A binder for the NifU C-terminal domain-containing protein of bacterial NIF-system FeS cluster assembly faces a chemically mixed site. Its helices present aliphatic and aromatic side chains beside charged ones, along with glycines that leave the backbone exposed. The problem is to cover the nonpolar surface without stripping water from polar groups that then find no partner. All structures and binding effects described here are computed, and none has been measured.

Target sequence: MSDQSIPERINIILQEIRPFLLEDGGDVEFVNYEVDTNVAEIRLLGACKTCPMQLMTLRGGIERFILAGIPEIKRVESVR

Starting antibody Fv: VH: EVKLVESEGGLVQPGSSMKFSCTASGFTFSNYLMAWVRQVPGKGLEWVANIHPDAESIDYLDSLKSRFIISRDNAKNILYLQMSSLKSEDTATYYCARESSSLYFEYWGQGTTLTVSS VL: DIVMTQSQKFMSTSVGDRVSVTCKASQNFANYVAWYQQKPGQSPKALIYSISNRVSGVPDRFTGSGSGTDFTLTINNVQSEDLAYFCQQTALFLSTFGGGTKLEIK

In silico complex, binder last:
Amino acid sequence: MSDQSIPERINIILQEIRPFLLEDGGDVEFVNYEVDTNVAEIRLLGACKTCPMQLMTLRGGIERFILAGIPEIKRVESVR
Amino acid sequence: EVKLVESEGGLVQPGSSMKFSCTASGFTFSNYLMAWVRQVPGKGLEWVANIHPDAESIDYLDSLKSRFIISRDNAKNILYLQMSSLKSEDTATYYCARESSSLYFEYWGQGTTLTVSS
Amino acid sequence: DIVMTQSQKFMSTSVGDRVSVTCKASQNFANYVAWYQQKPGQSPKALIYSISNRVSGVPDRFTGSGSGTDFTLTINNVQSEDLAYFCQQTALFLSTFGGGTKLEIK
Repeated sequence: MSDQSIPERINIILQEIRPFLLEDGGDVEFVNYEVDTNVAEIRLLGACKTCPMQLMTLRGGIERFILAGIPEIKRVESVR
Repeated sequence: EVKLVESEGGLVQPGSSMKFSCTASGFTFSNYLMAWVRQVPGKGLEWVANIHPDAESIDYLDSLKSRFIISRDNAKNILYLQMSSLKSEDTATYYCARESSSLYFEYWGQGTTLTVSS
Repeated sequence: DIVMTQSQKFMSTSVGDRVSVTCKASQNFANYVAWYQQKPGQSPKALIYSISNRVSGVPDRFTGSGSGTDFTLTINNVQSEDLAYFCQQTALFLSTFGGGTKLEIK
């Protein structure tokens, strides 16, 4: 069956999301996956136009799509 | 058992305001994205708005965002839709819906009808 | 914006037939395409999610397929009811429904 690691699966989803973020002047990159807690860490990139926009992008976009695609993941957090 | 029950509909004049509520039970309401979807009689479905678990991340259909306000009370398990400056085009059945973790609308209320008649 | 187009508004068919309802998306996205059934006077009921996954309890006579921007709901052994079918896409900050396809059973 699939041998893709969780980090590889995260990056596939991020590649699907990135075009929509780029339209708004943002971007995203994968940082780490913590196996003990099942938390994915990502970094939001580009010029964030407002702080509420960053939270909406994290929870309403990135986390929502990652959790839908990878049921093993419990949470997505932004770093830096 | 998941249940979503919309408040009673109504007949209003153009320019009026109306507020619908949706009472949720049978699940942890505060963990789920909730939505309003409407349907003009005899026509298709139109997504109106999403509100995320934090009650602050909100998405609207662009054409409605100036007149419609979605909100939620996570302590009372109630979803709201405040509609102002109503037009005849807003005549529709309004559904409360819960998004699944697989990003589709898994549970729907029975629907409530707004009629905006001049 | 993303537009979901169901070009067939009405389709005539007979009980027992195999019918394909099509949906075309204006933009490529992350494959979060769903199909809903709606009976007259009732709220929509989800049938398929993520293009081809059946919702729990949905009969296997309903099959979803597609790739890119073209999606299909196939209904085998059509039953004797007037039913409407809607496609829907979930994108990053919006959700969009197709206009719907109504089956007319002879």

Numbering is sequential along each chain. Binder residues are marked VH or VL, and unmarked residues belong to the target. In the starting model, VL Phe29 rests on Phe20, VL Leu92 lies among Ile17, Phe20, Leu21, Gly61 and Phe65, and VH Glu99 forms a salt bridge with Arg64. Each candidate is built on and compared with the incumbent, the best design so far.

VL F29L, in CDR-L1, is computed to be strongly unfavorable. The original ring lies against Phe20, whereas the leucine variant yields no reliable model of the complex. Leucine is also hydrophobic, so the loss probably reflects the size or flat shape of phenylalanine. The starting design stays in place.

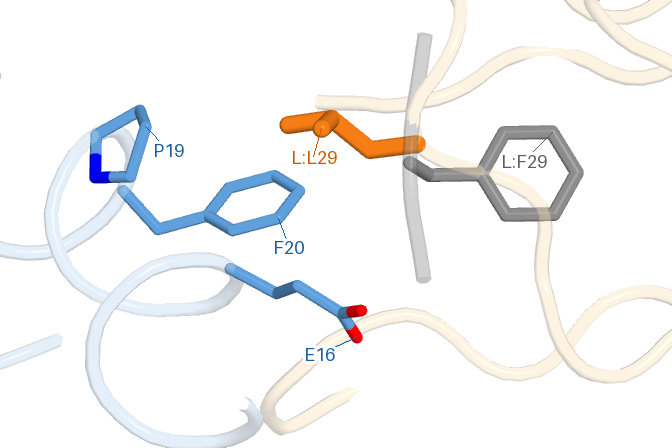
VL F29L is shown near Glu16, Pro19 and Phe20, with the old side chain gray, the new one orange and target residues blue. Only one of the repeated predictions is pictured each time, with dashes for its possible hydrogen bonds; the text goes by what most predictions agree on, which may be fewer bonds.

VH E56N, in CDR-H2, is expected to leave affinity essentially unchanged. Neither glutamate nor asparagine keeps a steady hold on the target, so the charge removed appears to have no partner to lose. The mutation is not retained.

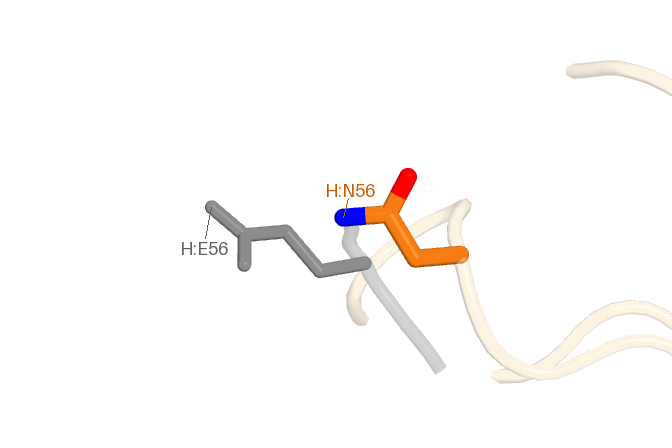
VH E56N is shown with no target residue close enough to draw.

The calculation strongly disfavors VH L33K with VL L92F. VH Leu33, in CDR-H1, originally leans on Arg64, while VL Leu92, in CDR-L3, combines its nonpolar contacts with a backbone hydrogen bond to that arginine. The candidate cannot be placed with confidence. Lysine might repel Arg64, and phenylalanine might crowd the leucine's niche, but the two effects cannot be separated.

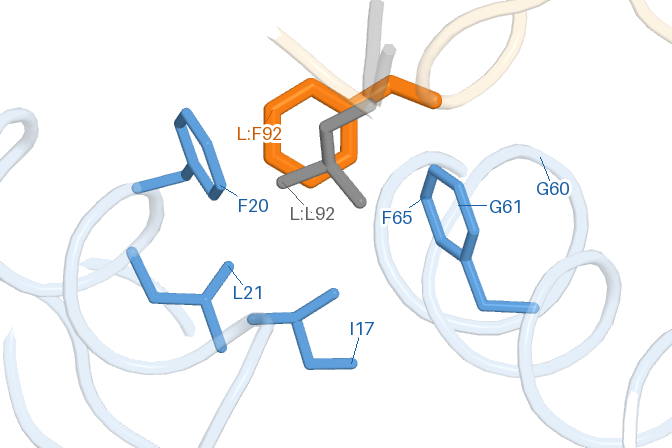
VL L92F is shown among Ile17, Phe20, Leu21, Gly60, Gly61 and Phe65.

VH L33D with VH L103I is computed to be about neutral. In CDR-H3, isoleucine preserves the leucine's contacts with Arg64, Phe65 and Ala68, as might be expected of an isomer. VH Asp33 only grazes Arg64, so its complementary charge brings no evident salt bridge. The incumbent stands.

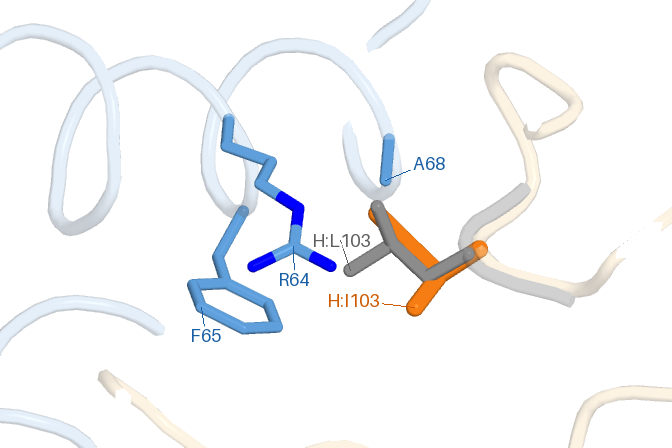
VH L103I is shown beside Arg64, Phe65 and Ala68.

Together, VH H52Q and VH S57N are expected to enhance affinity. The original histidine and serine of CDR-H2 simply rest against Gly60 and Met56, respectively. Each new amide keeps that contact and adds a hydrogen bond to the backbone of the same residue. Accessible backbone groups plausibly suit these polar side chains, although neither mutation can be credited alone. Both enter the new incumbent.

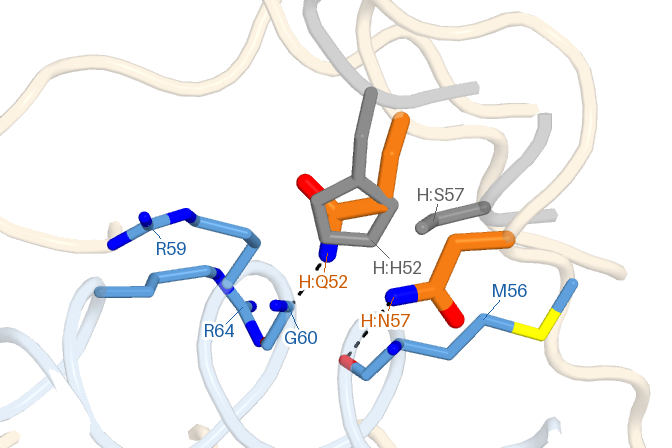
VH H52Q and VH S57N are shown near Met56, Arg59, Gly60 and Arg64.

Combining VH Q52Y with VL F29I is computed to be highly unfavorable. In the incumbent, VH Gln52 hydrogen-bonds to the Gly60 backbone, and VL Phe29 now spans Glu16, Ile17, Phe20 and Phe65. No dependable binding mode emerges for the candidate. Tyrosine may be too bulky beside the helix, but the earlier leucine result suggests that losing the VL ring could be enough.

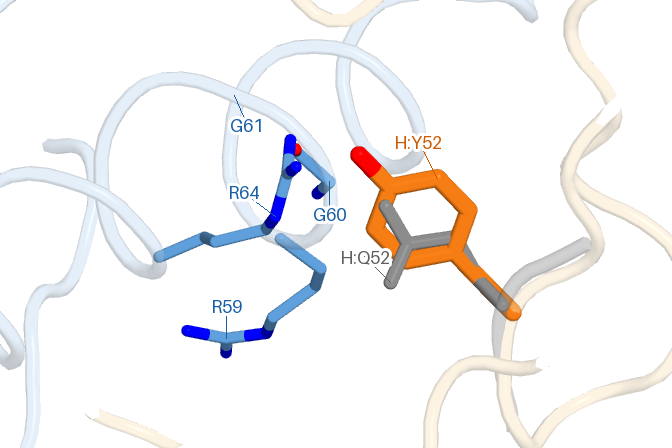
VH Q52Y is overlaid on the earlier design's pose near Arg59, Gly60, Gly61 and Arg64.

VH E99Q is expected to reduce affinity sharply. This CDR-H3 glutamate pairs with Arg64, and with glutamine in its place the model no longer settles on a convincing complex. Because the two side chains are nearly identical in size, the comparison points to the negative charge as the important feature.

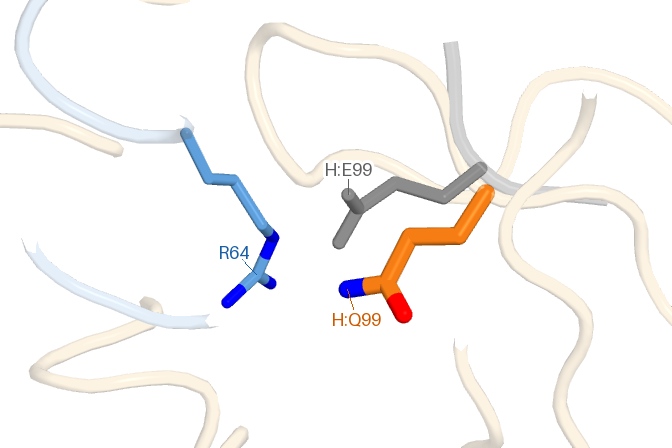
VH E99Q is overlaid on the earlier design's pose beside Arg64.

VH E99D with VH L103S is heavily disfavored by the calculation. The original residues supply the salt bridge and the cover over Arg64, Phe65 and Ala68, and the candidate's placement is too uncertain to assign new contacts. Aspartate keeps the charge but shortens its reach, while serine gives up nonpolar bulk. Either could account for the loss.

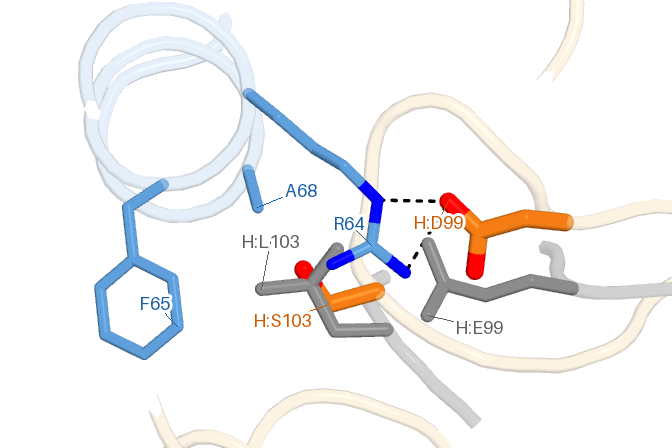
VH E99D and VH L103S are shown near Arg64, Phe65 and Ala68.

For VL A30L with VL A91G, the calculation finds little net change. In CDR-L1, leucine extends the alanine's contact with Glu16 to Ile13 and Phe65. In CDR-L3, glycine gives up the alanine's contact with Phe20 and only brushes Arg64 and Phe65. VL Leu92 also leaves Phe20, and the hydrogen bond from VH Asn57 moves to the Thr57 backbone. Gains and losses may cancel, and the incumbent is kept.

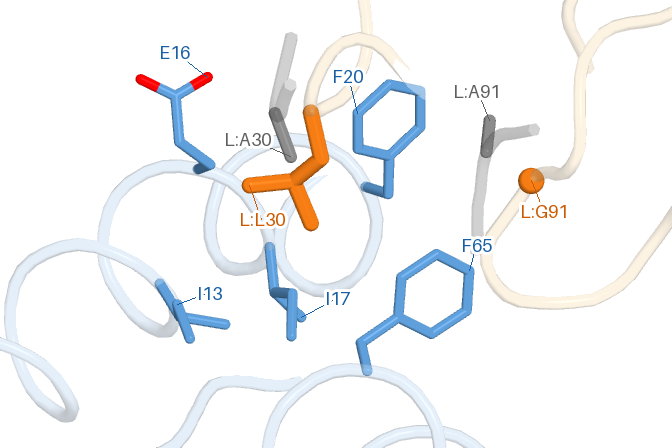
VL A30L and VL A91G are shown near Ile13, Glu16, Ile17, Phe20 and Phe65.

On its own, VH I58K is computed to be unfavorable. Neither side chain at this CDR-H2 position makes a persistent contact with the target, so the interface offers no explanation for the decline. The incumbent remains.

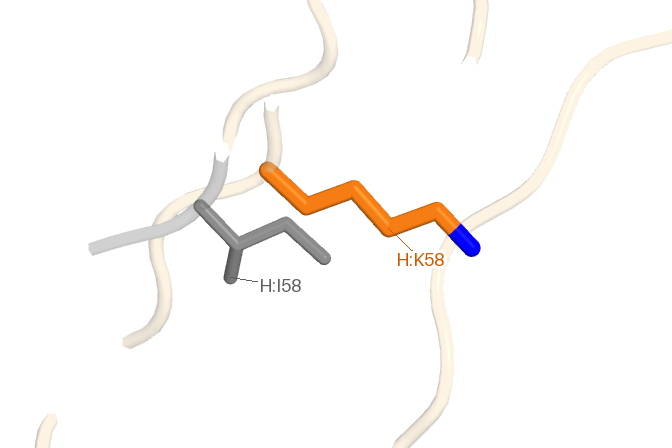
VH I58K is shown with no target residue within drawing range.

VH I58K together with VL A30L is favored by the calculation. The lysine again stays clear of the target, while the leucine reaches beyond Glu16 to Ile13 and Phe65. VL Phe93 gains contact with Gly61, although the hydrogen bonds from VH Gln52 to Gly60 and from VL Tyr32 to Phe65 disappear. Since the lysine alone is disfavored, the benefit most likely comes from leucine covering more nonpolar surface, at least in this background. Both mutations pass into the new incumbent.

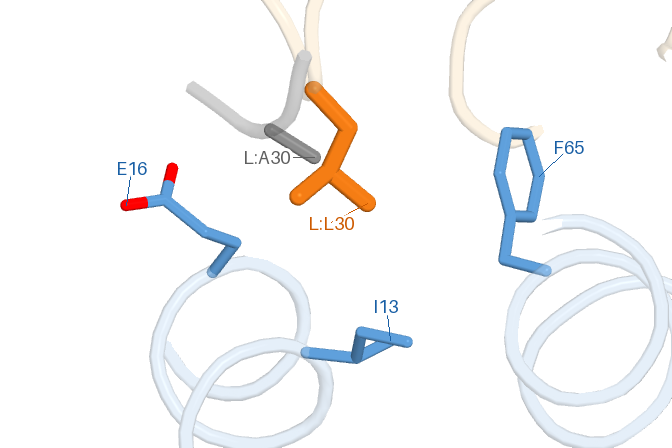
VL A30L is shown against Ile13, Glu16 and Phe65.

A large drop in affinity is expected from VH Q52D with VL F29M. Aspartate loses the glutamine's contact with Gly60. Methionine retains Phe20 but no longer reaches Glu16, Ile17 or Phe65, suggesting that a flexible chain is a poor substitute for a broad ring. VH Asn57 also loses its hydrogen bond to Met56, so the damage spans both chains and cannot be assigned to one mutation.

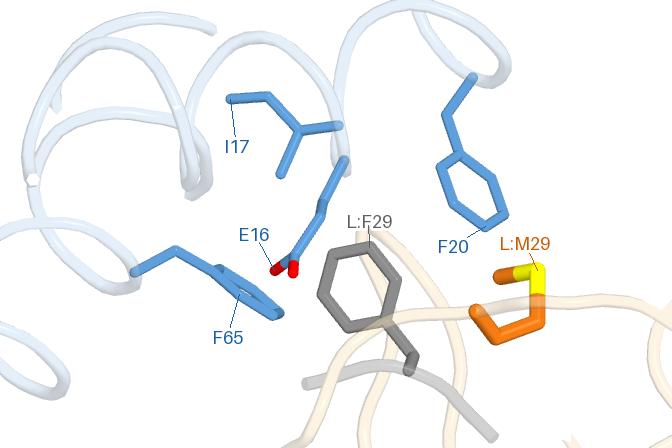
VL F29M is shown near Glu16, Ile17, Phe20 and Phe65.

The pair VL L30K and VL F93A is computed to be very unfavorable. Lysine abandons the leucine's contacts with Ile13, Glu16 and Phe65, and forms no stable ion pair with the glutamate. Alanine, replacing a CDR-L3 ring that lay over Gly61, merely skims Gly60 and Arg64. VL Phe29 and VL Leu92 lose contacts too, consistent with a general loosening of the nonpolar interface.

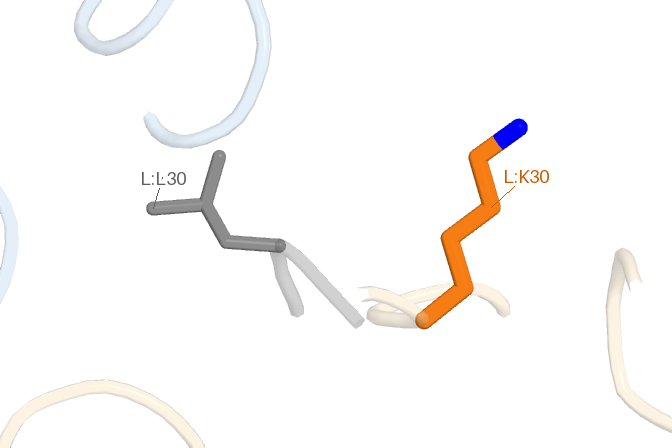
VL L30K is shown with the old binder overlaid on the new pose and no target residue near enough to draw.

The calculation strongly disfavors VH N57T combined with VL F29Q. Threonine still touches Met56 but lacks the asparagine's backbone hydrogen bond. Glutamine trades the ring's broad contact for a marginal one with Glu16, and neighboring VL Leu30 slips away from Glu16 and Phe65. New hydrogen bonds, from VL Asn31 to Glu16 and from VH Gln52 to Gly60, apparently cannot make up the deficit.

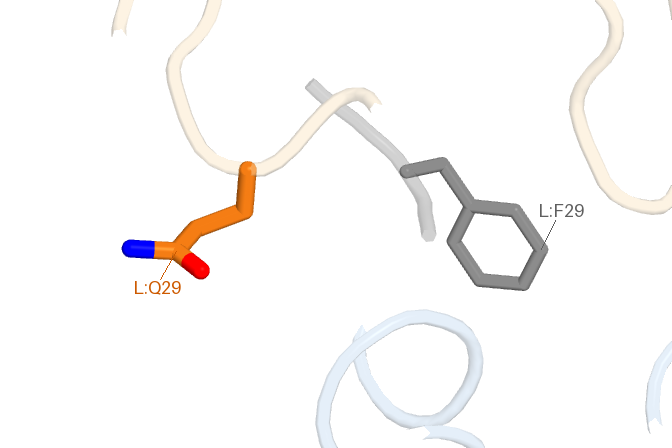
VL F29Q is shown with the old binder superposed on the new pose and no target residue in drawing range.

VH N50P with VL L92V is expected to reduce affinity greatly. The CDR-H2 asparagine has only a glancing contact with Arg64, and proline has no lasting one. Valine gives up the leucine's fit against Phe20, Gly61 and Phe65 for faint contacts with Gly60, Arg64 and Phe65. It may be too short for the space, though proline could also distort the VH backbone. The incumbent is unchanged.

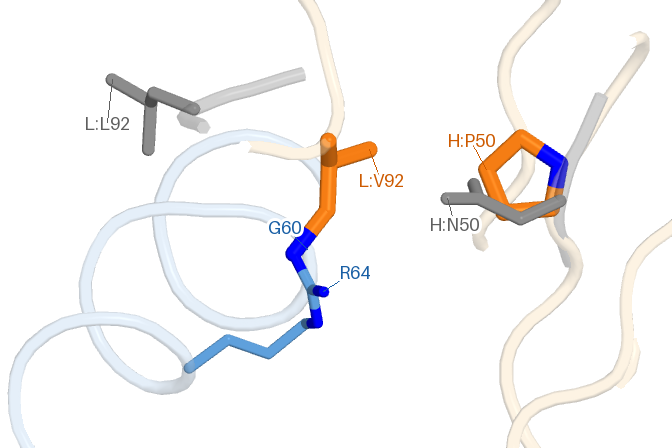
VL L92V and VH N50P are shown near Gly60 and Arg64, with the old binder overlaid on the new pose.

VH N57I is computed to be favorable. Isoleucine forfeits the hydrogen bond to the Met56 backbone but lies against Leu55, Met56 and Arg59. Elsewhere, VL Phe93 gains Gly60 as VH Gln52 loses it. The wider nonpolar contact, presumably including the aliphatic stem of the arginine, seems to be worth more than the hydrogen bond. Threonine, tried earlier, touches only Met56 and so does not offer the same exchange. This candidate becomes the incumbent.

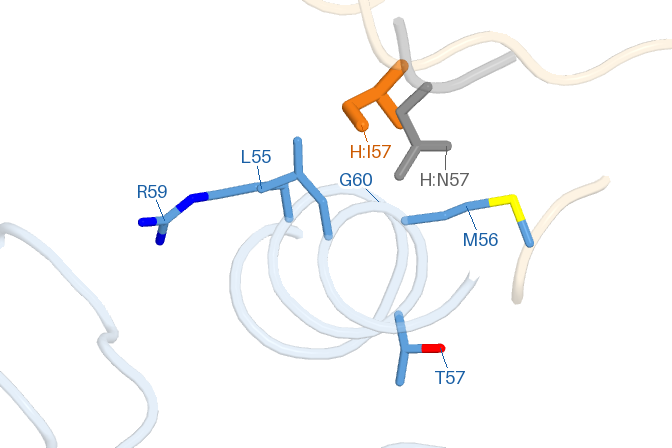
VH N57I is shown near Leu55, Met56, Thr57, Arg59 and Gly60.

VL F29L with VL A91G is strongly disfavored by the calculation. Leucine sustains none of the ring's contacts with Glu16, Ile17, Phe20 and Phe65, while glycine, like the alanine it replaces, scarcely meets Arg64 and Phe65. VL Leu30 picks up Phe20, but VL Phe93 loses Gly60 and Gly61. Given the result for VL F29L alone, the missing ring is the likelier cause, and the incumbent is retained.

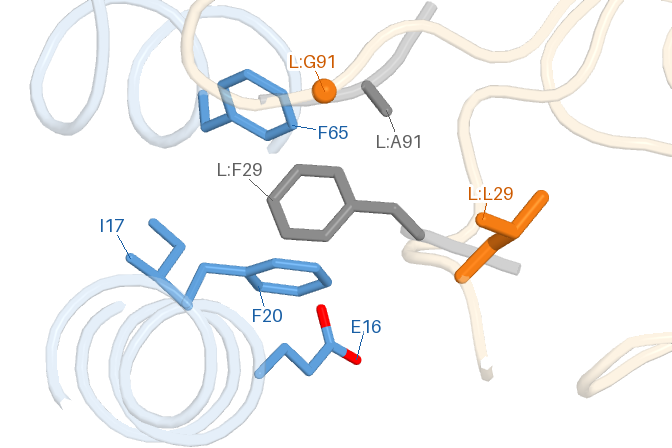
VL F29L and VL A91G are shown near Glu16, Ile17, Phe20 and Phe65.

The best design overall carries VH H52Q, VH S57I (by way of asparagine), VH I58K and VL A30L. The calculation favors it over the starting design by a wide margin and models its interface with confidence.

Final Fv: VH: EVKLVESEGGLVQPGSSMKFSCTASGFTFSNYLMAWVRQVPGKGLEWVANIQPDAEIKDYLDSLKSRFIISRDNAKNILYLQMSSLKSEDTATYYCARESSSLYFEYWGQGTTLTVSS VL: DIVMTQSQKFMSTSVGDRVSVTCKASQNFLNYVAWYQQKPGQSPKALIYSISNRVSGVPDRFTGSGSGTDFTLTINNVQSEDLAYFCQQTALFLSTFGGGTKLEIK

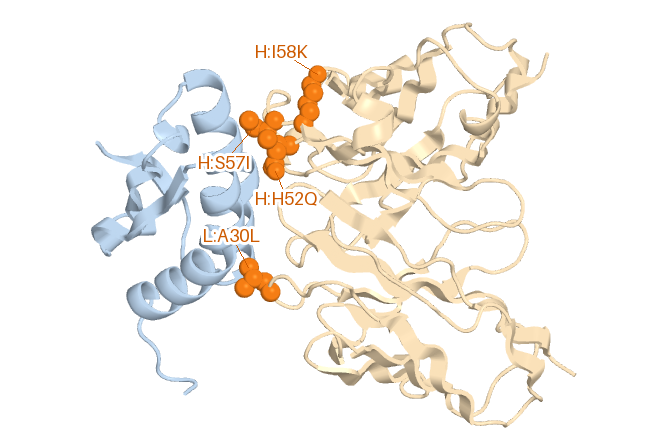
The final complex is shown with the target pale blue, the binder pale orange and side chains that differ from the start as orange spheres.

The predictions favor a largely hydrophobic interface with one well-placed charge. The clearest preferences are for phenylalanine at VL 29, covering Glu16, Ile17, Phe20 and Phe65, and for glutamate at VH 99, paired with Arg64. Added aliphatic bulk is favored at VH 57, where isoleucine meets Leu55, Met56 and Arg59, and probably at VL 30, where leucine meets Glu16 and Phe65.

Evidence from paired mutations also supports keeping VL Leu92 against Phe20, Gly61 and Phe65, VL Phe93 over Gly60 and Gly61, and leucine or isoleucine at VH 103 against Phe65 and Ala68. VH Leu33 on Arg64, VL Gln27 on Phe20 and VL Tyr32 on Phe65 and Ala68 complete the modeled interface. VH Gln52 and VH Lys58 are carried along without steady contacts in the final model, and neither has a demonstrated benefit of its own.

The changes to avoid, according to the calculation, are replacing the VL 29 ring with an aliphatic or polar side chain and neutralizing VH 99. Less certainly, it argues against shortening VH 99, shrinking VL 92, VL 93 or VH 103, enlarging VL 92, and putting lysine at VL 30 or VH 33. Where the helices offer nonpolar surface, the predictions favor side chains shaped to cover it, even at the cost of a hydrogen bond.